Designing a nanobody against a PemK/MazF family toxin

The target is a type II toxin-antitoxin system PemK/MazF family toxin from a Patescibacteria bacterium: MQNKNIHSSDIWLVSSDPSVGREYVGVRPAVVIQQEFLPEVGGLYTVMLMGSYKQKRWKHDVLVQTSEVNHLRKPTLVKVQHIQSYDVSRFIRKIGMLEDQWFLLIQEYLRSHFGL

The starting nanobody, numbered sequentially along its chain, is: EVQLQASGGGFVQPGGSLRLSCAASGADFDDGSMGWFRQAPGKEREFVSAIDLDDPSLHYYADSVKGRFTISRDNSKNTVYLQMNSLRAEDTATYYCAWGLGYTDIERYYYWGQGTQVTVSS

Backbone model:
């Protein structure tokens, strides 16, 4: 049963599958990077996983400072290479929303990455 | 399935010590906080201590336990400990461990253990 209200730029606590290599695993925050789509697209949402500011930062990762809007407890990296398409069942709880200043950086990376 | 297992409770005389453990399984908590909360009969569950799993220099104590309790974690980030020294009758409670994305804010803890009983009595 899909009763969650998931929107673009939301930050949600999500459950990851076991991973290989540099993929993250476990329960962690993620930002929803897709735009709003028609309701019948199904229960899949595209996210970028987030991790501790102490993790190794790739040069295009976005370091998000805490705020009243995003509700993060400490500076947090958006790991821009860790793009996942997750079923709605993996979304546990909404944490907050990512501000435009950070979300625009993510979008610029995606444009460059895909040559758009 | 994510599970938190609290252990190490028991009966102790005032002034005594106990060490509580909280072990996580079913998921890898690379980040977040592990916290200890306690609830005495007839009272609200209250914050005791918390530690950031990624940055253990970020740790917190309720005023009532500062200087007596010490929180720590192992290198794997799977287990958190609460060393309780100089125990008092008022420390009698069920102690719960939890994981979440806050420090002192109970509403930001999303996984909870079933608790372990600590009784401080003559």
């Amino acid at each position: 049963m899909q009763n969650k209200n998931i929107h673009s730029s939301d930050i949600w606590l999500v459950s990851s599958d076991p991973s290989v290599g540099r993929e993250y695993v476990g329960v962690r925050p993620a930002v929803v990077i897709q735009q709003e789509f028609l309701p019948e697209v199904g229960g899949l949402y595209t996210v970028m996983l987030m991790g501790s500011y102490k993790q190794k930062r790739w040069k295009h990762d976005v370091l998000v400072q805490t705020s009243e809007v995003n509700h993060l407890r400490k500076p947090t990296l958006v790991k821009v290479q860790h793009i996942q398409s997750y079923d709605v069942s993996r979304f546990i709880r909404k944490i907050g929303m990512l501000e435009d200043q950070w979300f625009l950086l993510i979008q610029e990376y995606l444009r460059s990455h895909f040559g758009l | 399935e994510v599970q938190l297992q609290a252990s190490g409770g028991g009966f102790v005389q005032p002034g005594g010590s106990l060490r509580l453990s909280c072990a996580a399984s079913g998921a890898d908590f690379d980040d977040g906080s592990m916290g200890w909360f306690r609830q005495a009969p007839g009272k609200e569950r209250e914050f005791v201590s918390a530690i950031d799993l990624d940055d253990p220099s970020l740790h917190y104590y309720a005023d009532s336990v500062k200087g007596r309790f010490t929180i720590s974690r192992d290198n794997s980030k799977n287990t958190v400990y609460l060393q309780m020294n100089s125990l008092r009758a008022e420390d009698t409670a069920t102690y719960y461990c939890a994981w979440g994305l806050g420090y002192t804010d109970i509403e930001r803890y999303y996984y909870w253990g079933q608790g372990t009983q600590v009784t401080v009595s003559s």

All structures and binding outcomes here are computed predictions, not measurements.

What does Asp28→Thr + Leu101→Gln do to the nanobody? Asp28, in CDR1, grazes the target's Val25, Gly26 and Val27, while Leu101, in CDR3, rests against its Leu13 and Ile95. The variant is predicted to bind better and becomes the working design. Thr28 stays peripheral, but Gln101 lies against the toxin's Leu13 and Pro29 and hydrogen-bonds to Arg73. An amide may suit this partly polar patch, though either substitution could be responsible.

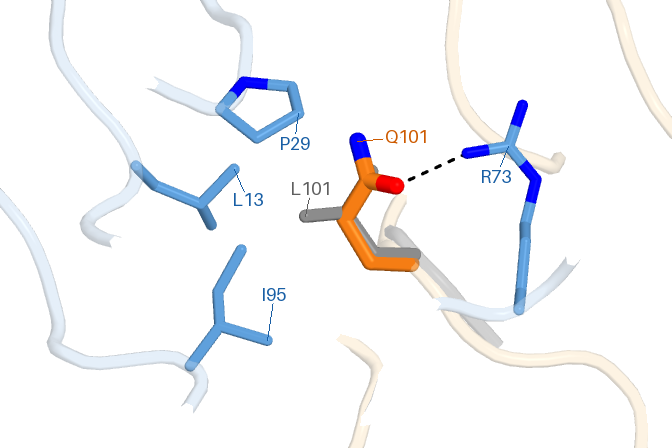
Leu101→Gln near the target's Leu13, Pro29, Arg73 and Ile95, with the old side chain gray, the new one orange and target residues blue. Dashes in these pictures mark polar contacts in a single prediction; the description keeps to bonds found in a majority of the models.

How does Arg108→Asp fare? This CDR3 arginine leans on the target's His71 and hydrogen-bonds to its backbone. Predicted binding is worse. Asp108 forms a salt bridge with the toxin's Arg93, but the pose shifts and the nanobody's Asp31 and Gln101 lose their bonds to Arg73. The new attraction may pull the binder out of position.

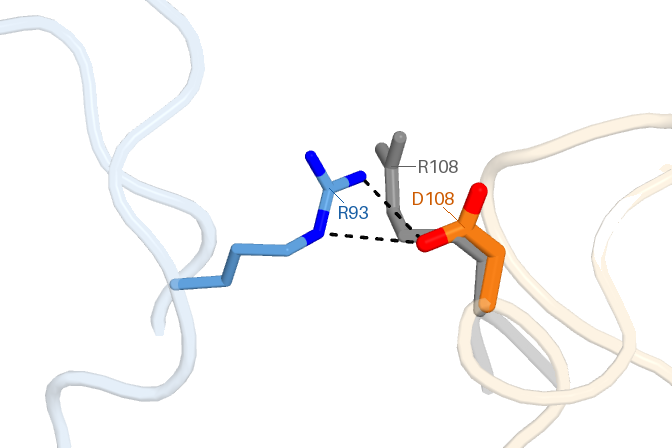
Arg108→Asp beside the target's Arg93, with the old binder laid onto the new pose.

What about Gly32→Asp + Arg108→Thr? Gly32, in CDR1, bonds through its backbone to the target's Arg73, and Arg108 holds His71. This pair is predicted to bind far worse, and no reliable complex emerges. Position 32 may lack room for a side chain, but the two effects cannot be separated.

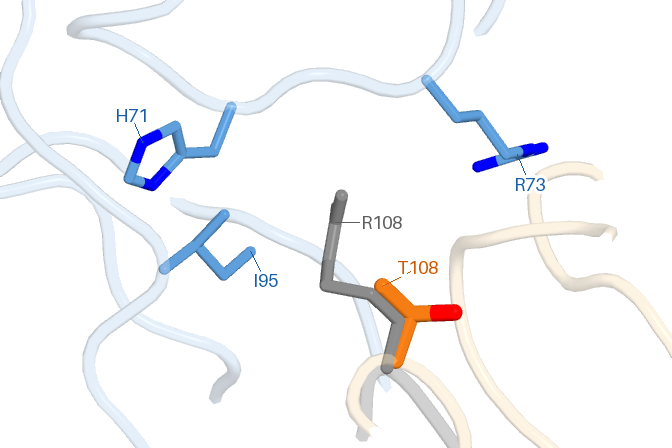
Arg108→Thr laid onto the earlier pose, near the target's His71, Arg73 and Ile95.

What happens with Asp31→Trp + Ile106→Pro? CDR1's Asp31 has a salt bridge to the target's Arg73, while CDR3's Ile106 makes no lasting contact. The result is predicted to bind better and takes over as the working design. Trp31 settles against the toxin's Pro29, and Pro106 stays clear of the target. The nanobody's Val2 also reaches the toxin's Val27, and Gln101 bonds to the His71 backbone. Burying a large ring plausibly repays the lost salt bridge, although the proline could contribute.

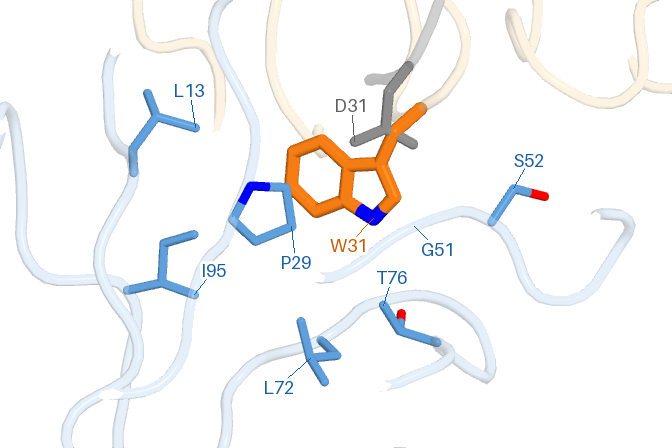
Asp31→Trp among the target's Leu13, Pro29, Gly51 and Ser52.

Does Asp55→Asn make a difference? In CDR2, Asp55 lies along the target's Lys54 and forms a salt bridge with it. The variant is predicted to bind worse. Asn55 still touches the lysine but cannot pair with its charge. Since the two side chains are nearly the same shape, charge is probably what counts.

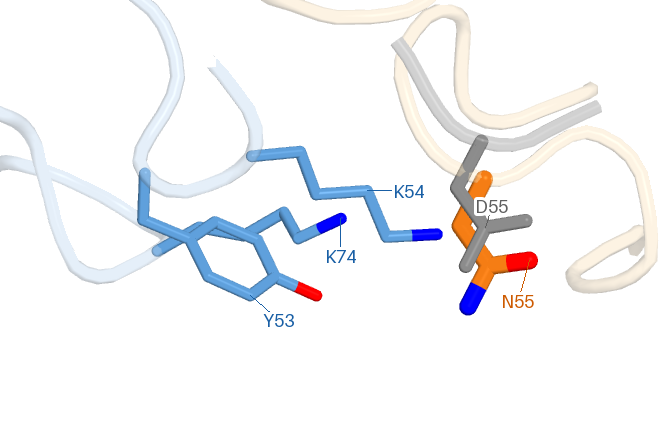
Asp55→Asn near the target's Tyr53, Lys54 and Lys74.

What is the effect of Tyr110→His? This CDR3 tyrosine covers the target's Leu13 and Arg93. With histidine, the nanobody is predicted to bind worse. His110 keeps both contacts and even adds a hydrogen bond to Arg93, so the contacts alone do not explain the loss. Perhaps a smaller, more polar ring shields the leucine less well.

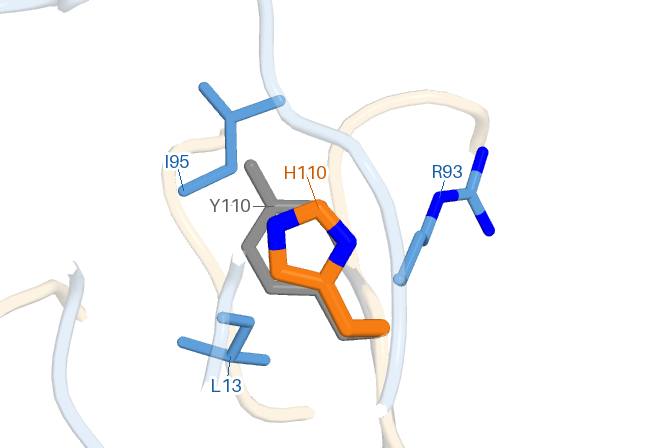
Tyr110→His beside the target's Leu13, Arg93 and Ile95.

And Trp31→Asp, with Pro106 left in place? The tryptophan currently sits against the target's Pro29. This reversal is predicted to bind worse. Asp31 regains its salt bridge to the toxin's Arg73, but the nanobody's Val2 loses Val27 and Gln101 loses the His71 backbone. This isolates the tryptophan's benefit and suggests that its bulk helps seat other parts of the binder.

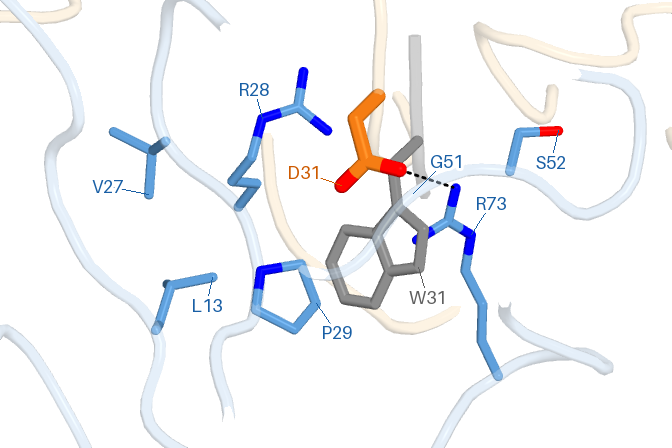
Trp31→Asp near the target's Pro29, Ser52 and Arg73.

Where does Gly26→Ser + Tyr110→Leu lead? The nanobody's Gly26, in CDR1, brushes the toxin's Asp17 and Gly26, and Tyr110 spans Leu13 and Arg93. The prediction is for far worse binding. Ser26 finds no stable partner, Leu110 meets the target's Ile92 instead, and the binder's Trp99 loses Leu13. Removing the ring may unsettle this nonpolar cluster, though the serine could share the blame.

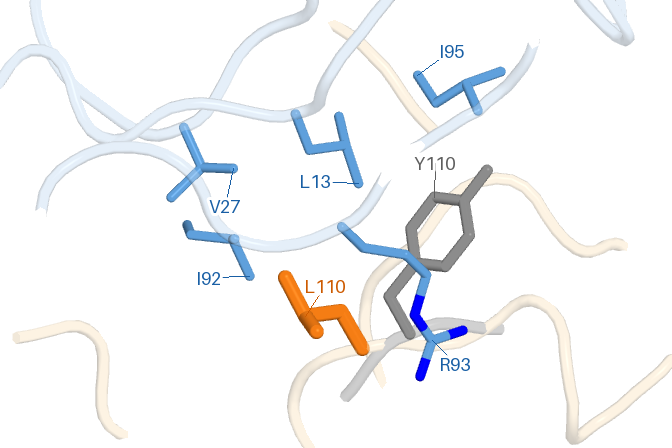
Tyr110→Leu near the target's Leu13, Ile92 and Arg93.

How about Asp30→Trp + Asp54→Leu? CDR1's Asp30 makes a salt bridge with the target's Arg28 and a hydrogen bond with Gln55. CDR2's Asp54 hydrogen-bonds to Ser52 and pairs with Lys74. Together the substitutions are predicted to bind far worse, leaving the binder's placement uncertain. Two hydrophobic side chains probably make poor partners for these polar, positively charged sites.

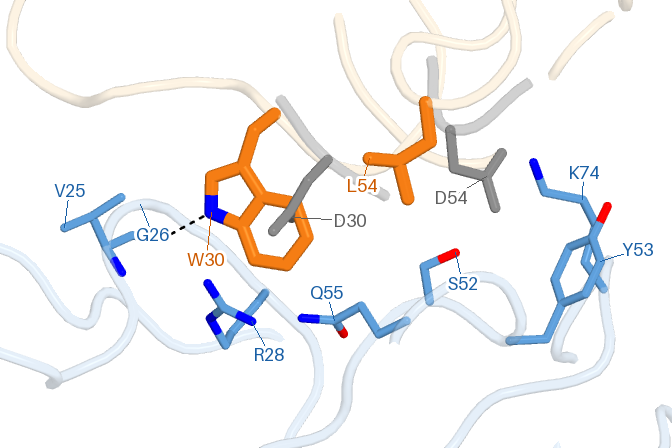
Asp30→Trp + Asp54→Leu near the target's Arg28, Ser52, Gln55 and Lys74.

What comes of Leu58→Glu + Gln101→Asp? Leu58, in CDR2, only skims the target's Lys74, whereas Gln101 hydrogen-bonds with His71 and Arg73. This variant is predicted to bind worse. Glu58 gains a salt bridge to Lys74 while the nanobody's Asp54 loses its own, so one pairing merely replaces another. Asp101 hardly reaches Arg73 or Ile95, and is probably too short and lacks the donor group to stand in for glutamine.

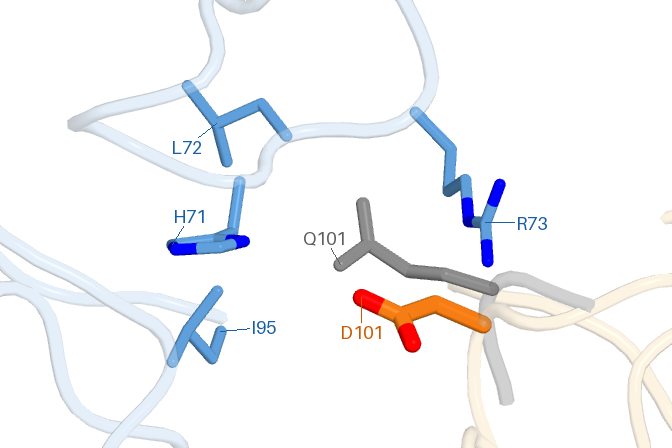
Gln101→Asp near the target's His71, Leu72, Arg73 and Ile95.

What if Trp31→Asp + Gln101→Leu restores both starting residues? Trp31 contacts the target's Pro29, and Gln101 bonds to the backbone of His71 and Arg73. Binding is predicted to be worse. Asp31 pairs with the toxin's Arg73 and Lys74, and Leu101 nestles among Leu13, Pro29 and Ile95, but the glutamine's bonds are gone. Losing the tryptophan is unfavorable by itself, so the leucine's share is unclear.

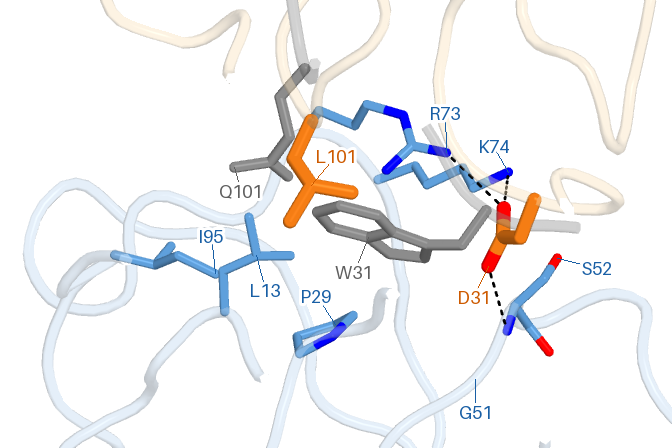
Trp31→Asp + Gln101→Leu near the target's Leu13, Pro29, Arg73, Lys74 and Ile95.

How does the nanobody respond to Asp30→Thr + Arg108→Gly? Asp30 engages the target's Arg28 and Gln55, and Arg108 bonds to the His71 backbone. The variant is predicted to bind about equally well, and the working design stays as it is. In a shifted pose, Thr30 hydrogen-bonds to the toxin's Arg28 and the Val25 backbone, Thr28 gains bonds to Asp17 and Val27, and Gly108 just brushes Arg73. The new CDR1 bonds may offset the losses, suggesting that neither original residue is indispensable.

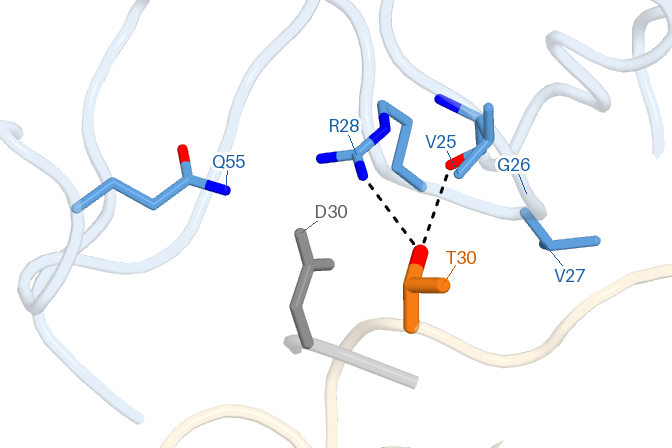
Asp30→Thr near the target's Val25, Arg28 and Gln55.

What does Thr28→Ile + Asp54→Tyr bring? Thr28 rests on the target's Val25, while Asp54 holds Ser52 and Lys74. The pair is predicted to bind far worse, with no dependable binding mode. This is another large drop involving a bulkier, uncharged residue at 54, which hints that the small acid matters, although it is never changed alone.

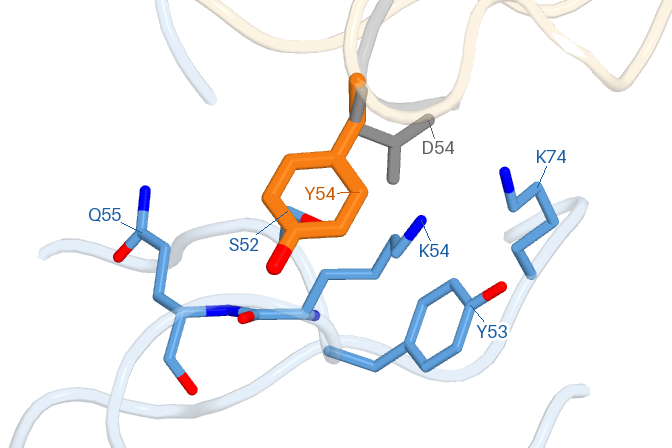
Asp54→Tyr laid onto the earlier pose, near the target's Ser52, Lys54 and Lys74.

What about Gly32→Ser + Tyr110→Lys? Gly32 has no persistent target contact in the working design, and Tyr110 lies over the toxin's Leu13 and Arg93. Far worse binding is predicted, and the complex cannot be placed with confidence. Lysine would bring a positive charge beside Arg93, and serine might distort CDR1. Either could account for the result.

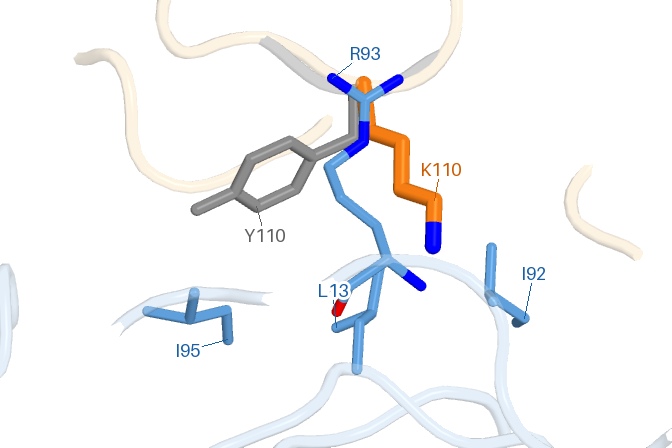
Tyr110→Lys laid onto the earlier pose, near the target's Leu13 and Arg93.

How does Asp55→Glu + Tyr110→Arg turn out? Asp55 pairs with the target's Lys54, and Tyr110 again starts against Leu13 and Arg93. This variant is predicted to bind far worse, without a trustworthy pose. Glutamate keeps the negative charge, so suspicion falls more on replacing the ring with a cation near Arg93, though the longer acid may also fit poorly.

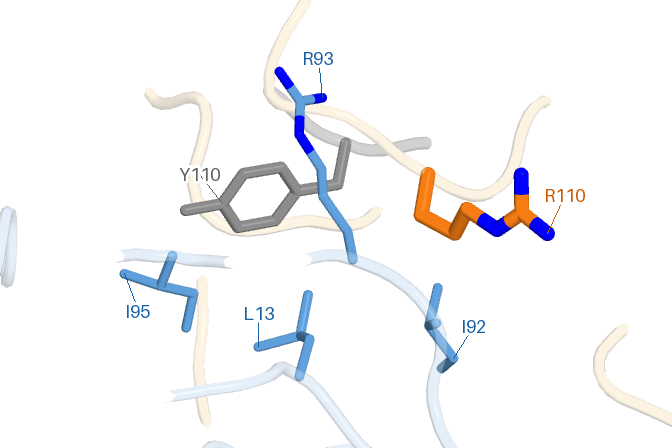
Tyr110→Arg near the target's Leu13, Ile92, Arg93 and Ile95.

What does Tyr103→Pro do? In the working design, this CDR3 tyrosine has no consistent contact with the toxin. The proline variant is predicted to bind better and becomes the working design. Pro103 presses against the target's Arg73. Farther away, the nanobody's Gly26 and Thr28 form backbone hydrogen bonds with the toxin's Val27, and Thr28 also bonds to Arg28. Proline may stiffen CDR3 in a shape that fits around Arg73 and lets CDR1 settle.

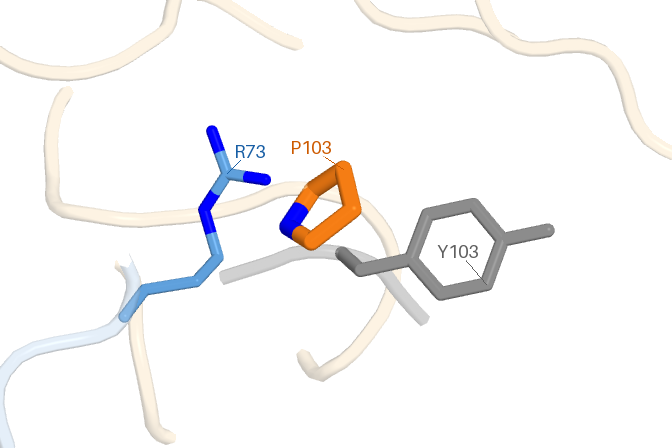
Tyr103→Pro beside the target's Arg73.

The best design overall carries Asp28→Thr + Asp31→Trp + Leu101→Gln + Tyr103→Pro + Ile106→Pro. It has a confidently modelled interface and is predicted to bind far better than the starting nanobody: EVQLQASGGGFVQPGGSLRLSCAASGATFDWGSMGWFRQAPGKEREFVSAIDLDDPSLHYYADSVKGRFTISRDNSKNTVYLQMNSLRAEDTATYYCAWGQGPTDPERYYYWGQGTQVTVSS

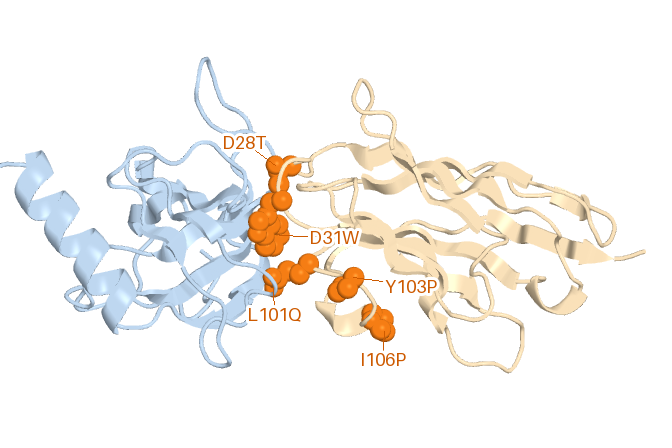
The final complex, with the target pale blue, the binder pale orange and side chains that differ from the start as orange spheres.

For this target, the predictions favor a binder that combines well-placed acids with rings over the nonpolar surface. Aspartates at nanobody positions 52, 54 and 55 meet the toxin's Arg73, Lys74 and Lys54, while position 30 seems able to serve Arg28 with either aspartate or threonine. The binder's Trp31 covers Pro29, Trp99 covers Leu13 and Val27, and Tyr110 covers Leu13 and Arg93. Gln101 and Pro103 gather around the target's Arg73, and the CDR1 backbone at 26 and 28 pairs with its Val27.

The predictions argue against removing the charge at binder position 55, putting an acid at 108, or replacing Trp31 or Tyr110. Side chains at 32 and bulky, uncharged residues at 54 also look risky, though that evidence comes only from paired substitutions. A new salt bridge or hydrogen bond is no guarantee of better predicted binding, especially when it displaces existing contacts.